# Antibody Recognition of a Helical Surface on Ribosomal Protein L29

A lone tyrosine stands out among the aliphatic, polar and charged side chains of a helical site on *Fusobacterium* 50S ribosomal protein L29, the target of the antibody Fv examined here. All structures and binding outcomes are predictions, with no affinity measurements behind them.

Target sequence: MTKLESTKKAICGQLGIKNREMVEEKLNSLAIDMLKRKNFLKKMNMTGKKNIEELSEKYTEITGRIIQKIKEINGIL

Starting Fv: VH: QVQLQESGAGLVKPSETLSLTCGVAGGSISSYYWSWIRQPPGKGLEWIGEIYGSGRTNYNPSLKSRVTISVDTSKSQFSLKLSSVTAADTAVYYCARGFGRRYSLYVFGYWGQGTLVTVSS VL: DIQMTQSPSILSASVGDRVTITCRASQSIFGFLAWYQQKPGKAPTLVIYDGSKLQSGVPSRFSGTESGTEFTLTISSLQPDDFATYYCQQYFDLPITFGQGTKLEIK

Folding the sequences together gives this model.
Amino acid sequence: MTKLESTKKAICGQLGIKNREMVEEKLNSLAIDMLKRKNFLKKMNMTGKKNIEELSEKYTEITGRIIQKIKEINGIL
Amino acid sequence: QVQLQESGAGLVKPSETLSLTCGVAGGSISSYYWSWIRQPPGKGLEWIGEIYGSGRTNYNPSLKSRVTISVDTSKSQFSLKLSSVTAADTAVYYCARGFGRRYSLYVFGYWGQGTLVTVSS
Amino acid sequence: DIQMTQSPSILSASVGDRVTITCRASQSIFGFLAWYQQKPGKAPTLVIYDGSKLQSGVPSRFSGTESGTEFTLTISSLQPDDFATYYCQQYFDLPITFGQGTKLEIK
Repeated sequence: MTKLESTKKAICGQLGIKNREMVEEKLNSLAIDMLKRKNFLKKMNMTGKKNIEELSEKYTEITGRIIQKIKEINGIL
Repeated sequence: QVQLQESGAGLVKPSETLSLTCGVAGGSISSYYWSWIRQPPGKGLEWIGEIYGSGRTNYNPSLKSRVTISVDTSKSQFSLKLSSVTAADTAVYYCARGFGRRYSLYVFGYWGQGTLVTVSS
Repeated sequence: DIQMTQSPSILSASVGDRVTITCRASQSIFGFLAWYQQKPGKAPTLVIYDGSKLQSGVPSRFSGTESGTEFTLTISSLQPDDFATYYCQQYFDLPITFGQGTKLEIK
């Protein structure tokens, strides 16, 4: 199972999605952003470079997108 | 580092309009979301609303009919007006900046010192 | 509106204690929760965001965890500077709402 597919399964559990077909494209888009956010968390923890402020800003932007996408899916369900 | 400071009258009569200004120093006002948050003495925090530096607003529905938030980018200030006040509006009023720039993200890393506004006849 | 319920309202503890403060959301907020510390006469200061991420400058003795709609702030070894009131805040949906607060005071 790919990281993307396992992430989509976890989202379905959290949101109570029983019929993925209705929201599959939005679910893909949300899962991709959640994986990007996870990667930024790893980079923030691992970086010895002085780009912490930039990574924090990118992390914050992705978090805002995730909130918006969750709300869009919930509006359909 | 961005710094915020509230100013305005500390005493307002019932039925009048509460008016506060938040001065922003050490950063751009136009790229961020700015909020007003209040705290009645000895009680919890209530989000009043926000403004984006371009002028777009969102208000707490509980206060929306009485709230106006505005921004003056040339003075690096944003303001709160709360009309028709009662004793229930007595609180410490804070201005705050969220994290988000493109998306409104209501995590407040920067706060003003707060100013007490008392509504009393 | 999403209600945030904190417990306990008052927590008495000694320096060196491990303390936990709980915040429960009335619905799923998907981990979009912040914790603030507030000392008398001062503005709140951000401690944790995203349920578990420490704000810059916050000591590592602070941590946040979540399970479903329940969120916990933990201080692993309480220091004198930690006696304050703590608020949780959800930022998933409007209006933004805070818990009623937990006063952490010296025993």

Numbering runs sequentially along each chain, without an antibody numbering scheme. Initially, the tyrosine, target Y59, meets light Y49 and D50. Aromatic residues of CDR-L1 and CDR-L3 cover target I67 and I70, while CDR-H3 lies across target T60 to R65. Each mutant is built on the running best and compared with it.

## CDR-H3 and the framework beside target Y59

With heavy F99K/L105F, both in CDR-H3, the modelled interaction gets much weaker. Originally, both residues rest against target T60, and heavy L105 also reaches target T63. The mutant cannot be placed reliably, so the added charge, the bulkier ring or both could be responsible.

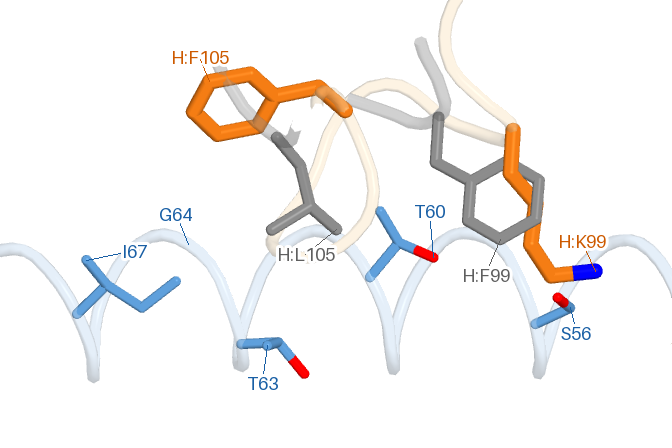
Heavy F99K/L105F overlaid on the earlier pose, with old side chains gray, new ones orange and target residues, including T60 and T63, blue. Each close-up shows one of several predicted models, with close polar atoms joined by dashes; the text follows the consensus of the predictions, so the two can differ.

The framework edit light Y49S is predicted to strengthen binding greatly. The old ring lies against target Y59, whereas serine makes no lasting contact, and light K53 now settles against that target residue. The smaller side chain may relieve crowding and let CDR-L2 fit more closely. This mutant becomes the running best.

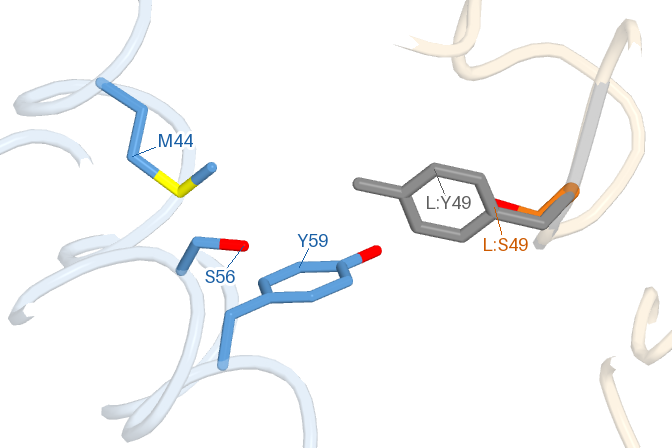
Light Y49S beside target M44, S56 and Y59.

Heavy F99Q leaves expected affinity essentially unchanged and is not kept. Phenylalanine sits against target T60, which glutamine only grazes, suggesting that the ring contributes little.

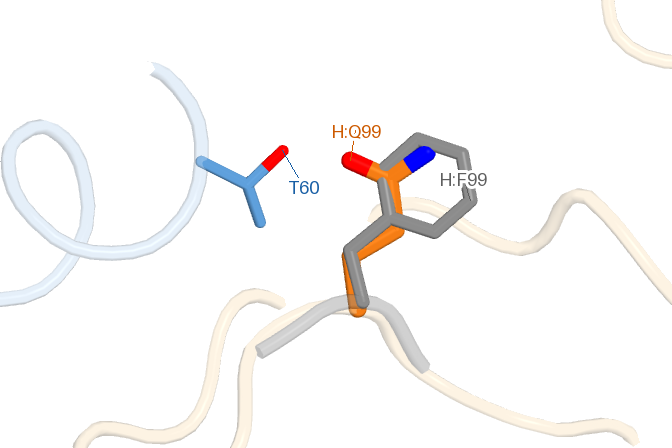
Heavy F99Q beside target T60.

One residue further along CDR-H3, heavy G100M is expected to reduce affinity sharply. Glycine lies at the very edge of contact with target T60 and E61, and the mutant has no dependable pose. The loop may lack room for methionine or need a backbone shape that favors glycine.

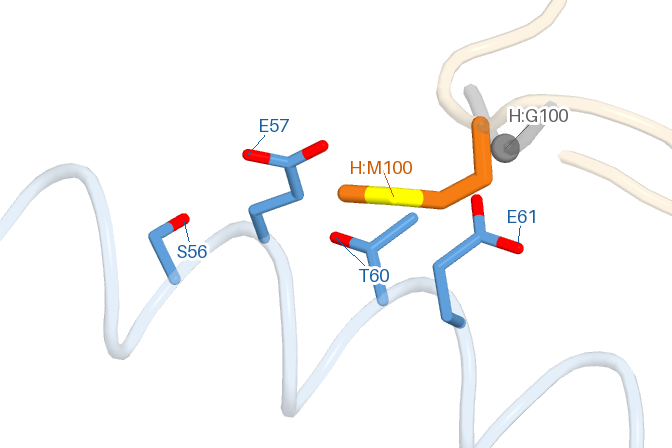
Heavy G100M overlaid on the earlier pose, near target S56, E57, T60 and E61.

## Polar contacts across the site

Pairing heavy R101S in CDR-H3 with light D93E in CDR-L3 makes the modelled interaction far weaker. In the running best, the backbone of heavy R101 hydrogen-bonds to target E61, and light D93 forms a salt bridge with target K71. Serine removes a positive charge near an acidic surface, and glutamate lengthens the carboxylate's reach. The mutant's placement is uncertain, and neither edit can be singled out.

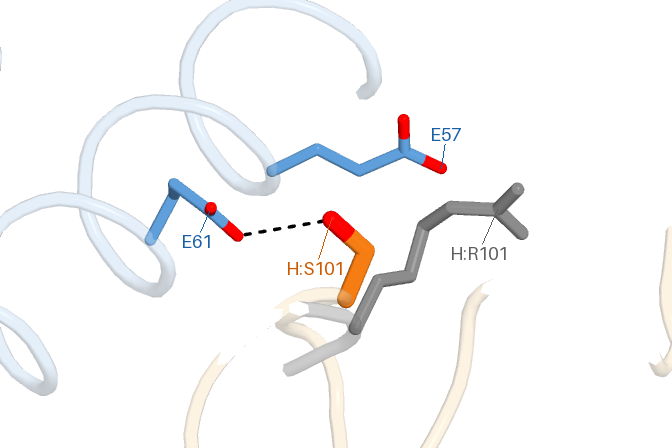
Heavy R101S near target E57 and E61.

Predicted binding holds steady with light F92Y in CDR-L3. Tyrosine preserves the ring's contacts with target I67, I70 and K71, along with the backbone hydrogen bond to K71. It adds a hydrogen bond to target N74, while heavy R101 gains a salt bridge to target E57. These polar bonds may merely repay the cost of displacing water, and the edit is set aside.

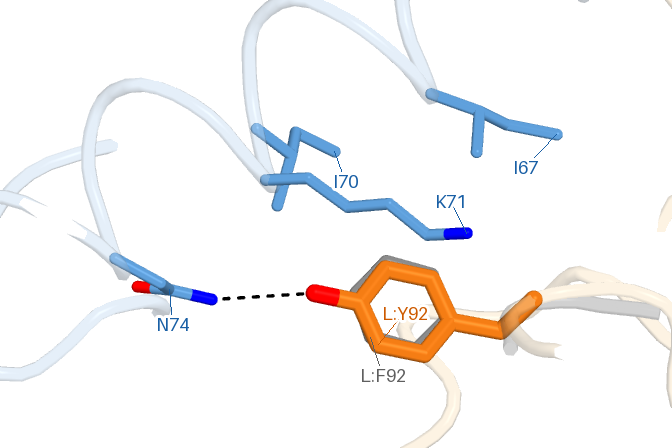
Light F92Y among target I67, I70, K71 and N74.

Heavy G100S/R101P is predicted to weaken binding substantially. Serine skims target T60 and E61 as glycine does, but proline, which has no amide hydrogen, loses the backbone bond to E61. Neighboring heavy R102 exchanges its own backbone bond to that glutamate for a salt bridge. The loop's backbone fit therefore seems important, although either edit could disturb it.

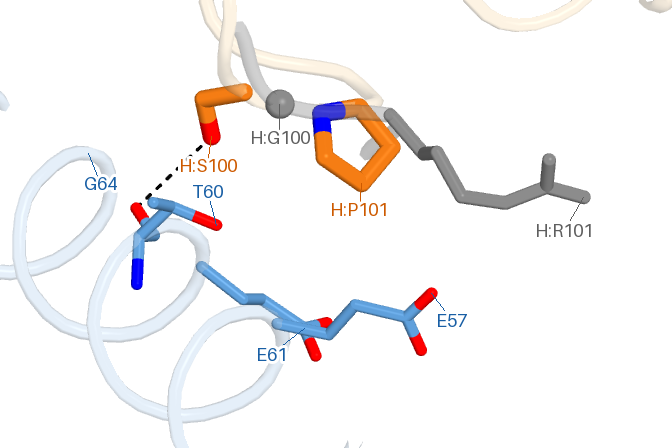
Heavy G100S/R101P alongside target E57, T60, E61 and G64.

Light D50Y/D93Y, spanning CDR-L2 and CDR-L3, is expected to reduce affinity severely. Light D50 ordinarily forms a salt bridge with target R37 and both touches and hydrogen-bonds to target Y59, while light D93 pairs with target K71. No trustworthy pose emerges for the mutant, plausibly because bulky neutral rings cannot replace these charge pairs. The share of each edit is unknown.

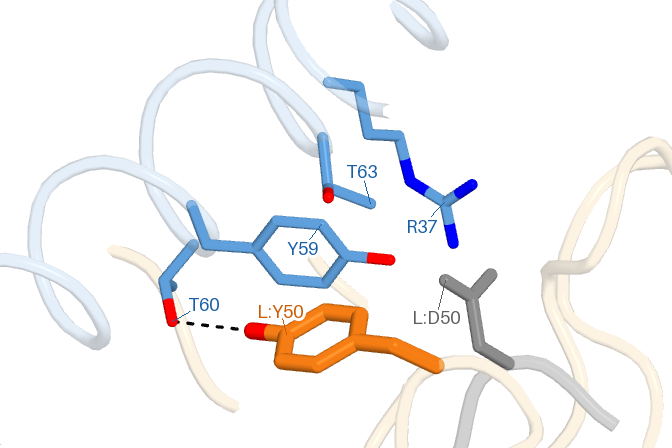
Light D50Y near target R37, Y59, T60 and T63.

## Aromatic contacts from target T63 to N74

The modelled interaction gets much weaker when heavy Y103T accompanies light G31V. In CDR-H3, the tyrosine spreads over target G64, R65 and Q68, whereas threonine only brushes target T60, E61 and G64. Heavy R101 and R102 lose their backbone bonds to target E61, and heavy L105 leaves target T60, although heavy Y106 gains contact with target T60 and T63. In CDR-L1, valine just reaches target R37, where glycine has no stable contact. A broad ring probably suits the flat patch at target G64 and steadies the loop, but the valine may also contribute to the loss.

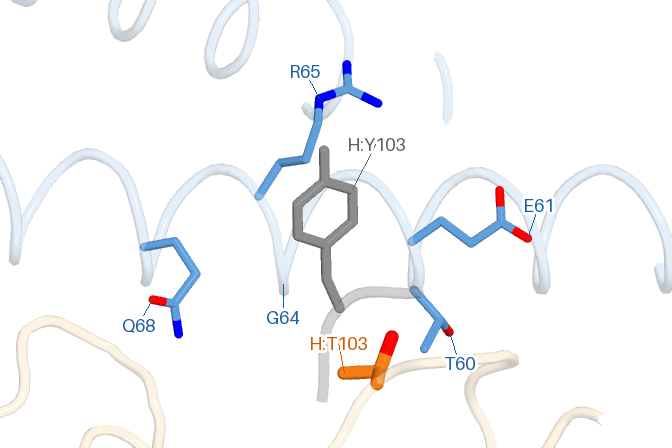
Heavy Y103T opposite target T60, E61, G64, R65 and Q68.

Light F32Y/F92Y is predicted to weaken binding greatly. In CDR-L1, the ring at light 32 keeps target T63 and I67 and adds I70, while light Y92 retains its contacts and again bonds to target N74. These contacts do not explain the loss. Since light F92Y alone is neutral, suspicion falls on light F32Y or the combination, perhaps because a hydroxyl is poorly accommodated against this largely nonpolar surface.

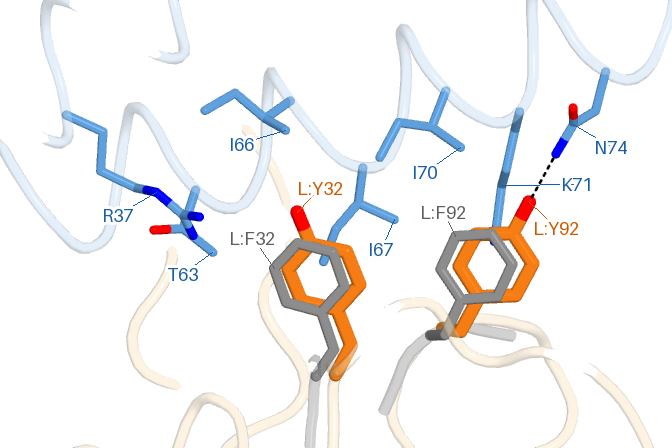
Light F32Y/F92Y around target T63, I67, I70 and N74.

Heavy L105V with light F30Y is expected to enhance affinity. In CDR-H3, the shorter valine maintains leucine's contacts with target T60 and T63. In CDR-L1, tyrosine stays against target L15 and I70, gives up Q14 and gains a hydrogen bond to N74. The benefit could come from that bond, a neater valine fit or both. The two edits join light Y49S in the running best.

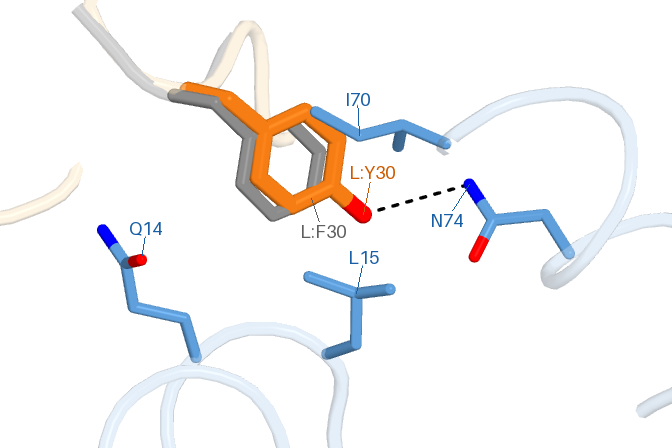
Light F30Y beside target Q14, L15, I70 and N74.

## CDR-H3 and the margins of the interface

With heavy R101E, the modelled interaction gets weaker. Arginine provides a salt bridge to target E57 and a backbone bond to target E61, while glutamate holds no persistent contact. Light Y30 picks up target Q14 without making up the difference. Repulsion from the target's glutamates is a likely cause.

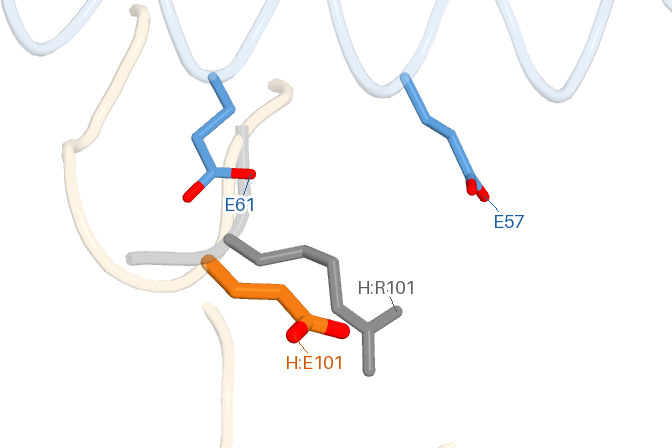
Heavy R101E near target E57 and E61.

Combining heavy V107I in CDR-H3 with the reversion light S49Y is predicted to weaken binding. Neither side chain at heavy 107 engages the target steadily. The restored tyrosine only grazes target Y59, and light K53 loses its contact there, consistent with a ring at light 49 obstructing a better arrangement. Light Y30 again gains target Q14.

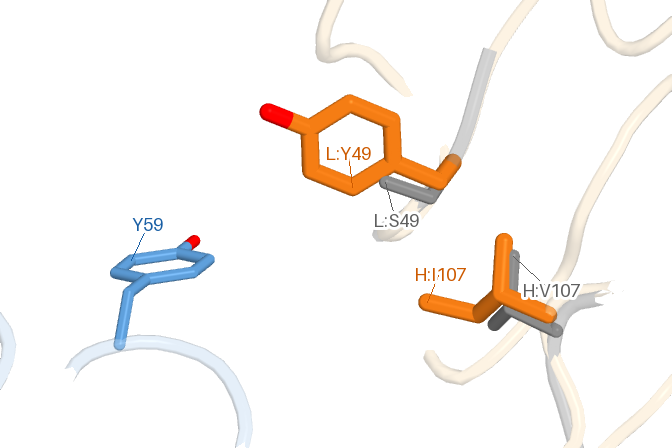
Light S49Y and heavy V107I, shown with target Y59.

Alone, heavy V107I makes no appreciable difference to expected affinity and is not retained. Isoleucine, like valine, has no lasting target contact. This points to light S49Y as the main liability in the preceding pair.

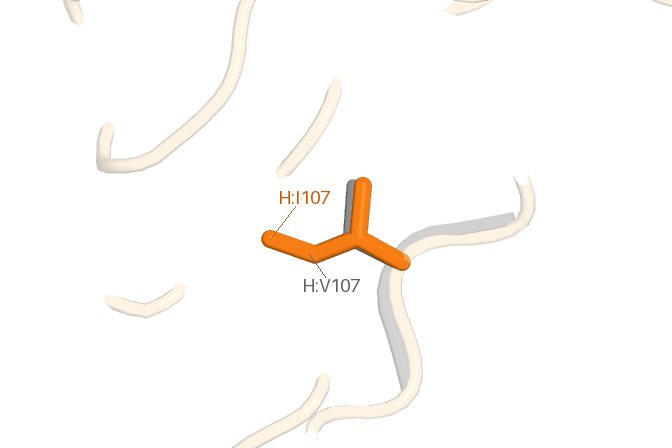
Heavy V107I, with no target residue close enough to draw.

Heavy F99Q, repeated on the current running best, leaves the modelled interaction about as strong as before. Both side chains make only glancing contact with target T60, which fits a peripheral role. Phenylalanine stays.

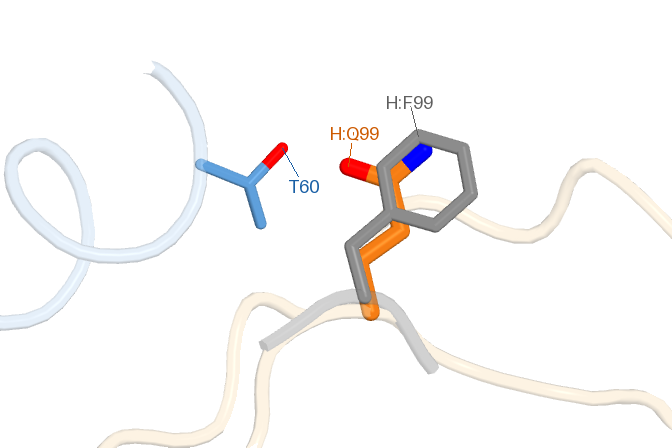
Heavy F99Q next to target T60.

Heavy F99Q together with light L94S is expected to reduce affinity. Glutamine now turns the marginal contact with target T60 into a closer, hydrogen-bonded one, and light Y30 gains target Q14. Neither leucine nor serine at light 94 contacts the target consistently, so the contacts leave the loss unexplained. Because heavy F99Q alone is neutral, light L94S is the likelier cause, possibly through lost support for CDR-L3.

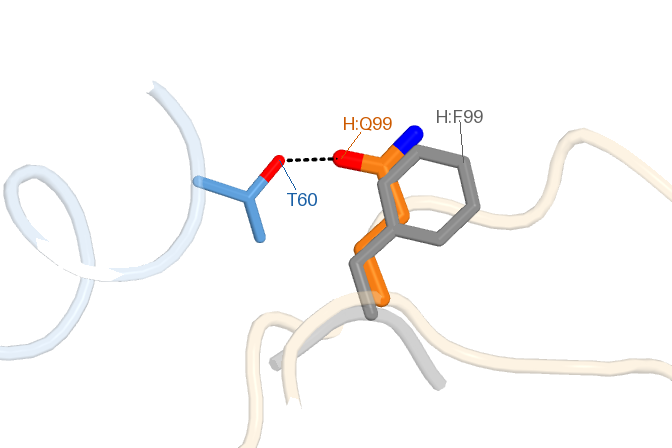
Heavy F99Q shown with target T60.

## The interface as a whole

The best design carries heavy L105V and light F30Y/Y49S. It is predicted to bind far more strongly than the starting Fv, although its interface is modelled with only moderate confidence.

Final Fv: VH: QVQLQESGAGLVKPSETLSLTCGVAGGSISSYYWSWIRQPPGKGLEWIGEIYGSGRTNYNPSLKSRVTISVDTSKSQFSLKLSSVTAADTAVYYCARGFGRRYSVYVFGYWGQGTLVTVSS VL: DIQMTQSPSILSASVGDRVTITCRASQSIYGFLAWYQQKPGKAPTLVISDGSKLQSGVPSRFSGTESGTEFTLTISSLQPDDFATYYCQQYFDLPITFGQGTKLEIK

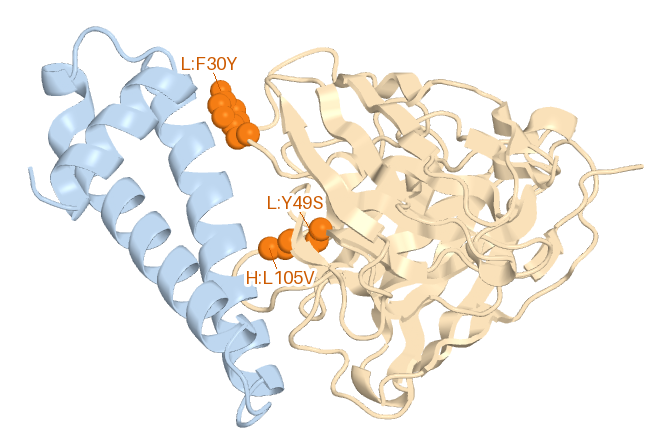
The final complex, with the target pale blue, the binder pale orange and side chains that differ from the start as orange spheres.

The predictions favor an aromatic cluster at light 30, 32, 91 and 92 over target L15, I67 and I70. Tyrosine is accommodated at light 30, either ring serves at light 92, and phenylalanine appears safer at light 32. Aspartates at light 50 and 93 flank the cluster and pair with target R37 and K71. Beside target Y59, a small serine is preferred at light 49, apparently leaving room for light K53.

In the heavy chain, the models favor glycine at 100, arginine at 101 facing target E57, and a backbone at 101 and 102 able to bond with target E61. Heavy Y103 supplies a broad ring over target G64, and a modest aliphatic residue at heavy 105 fits target T60 and T63. Heavy 99 tolerates glutamine, and heavy 107 isoleucine. The predictions argue against bulk at heavy 100 or light 49 and negative charge at heavy 101. On the less direct evidence of paired edits, they also discourage proline at heavy 101 and the removal of heavy Y103, light L94 or the flanking aspartates.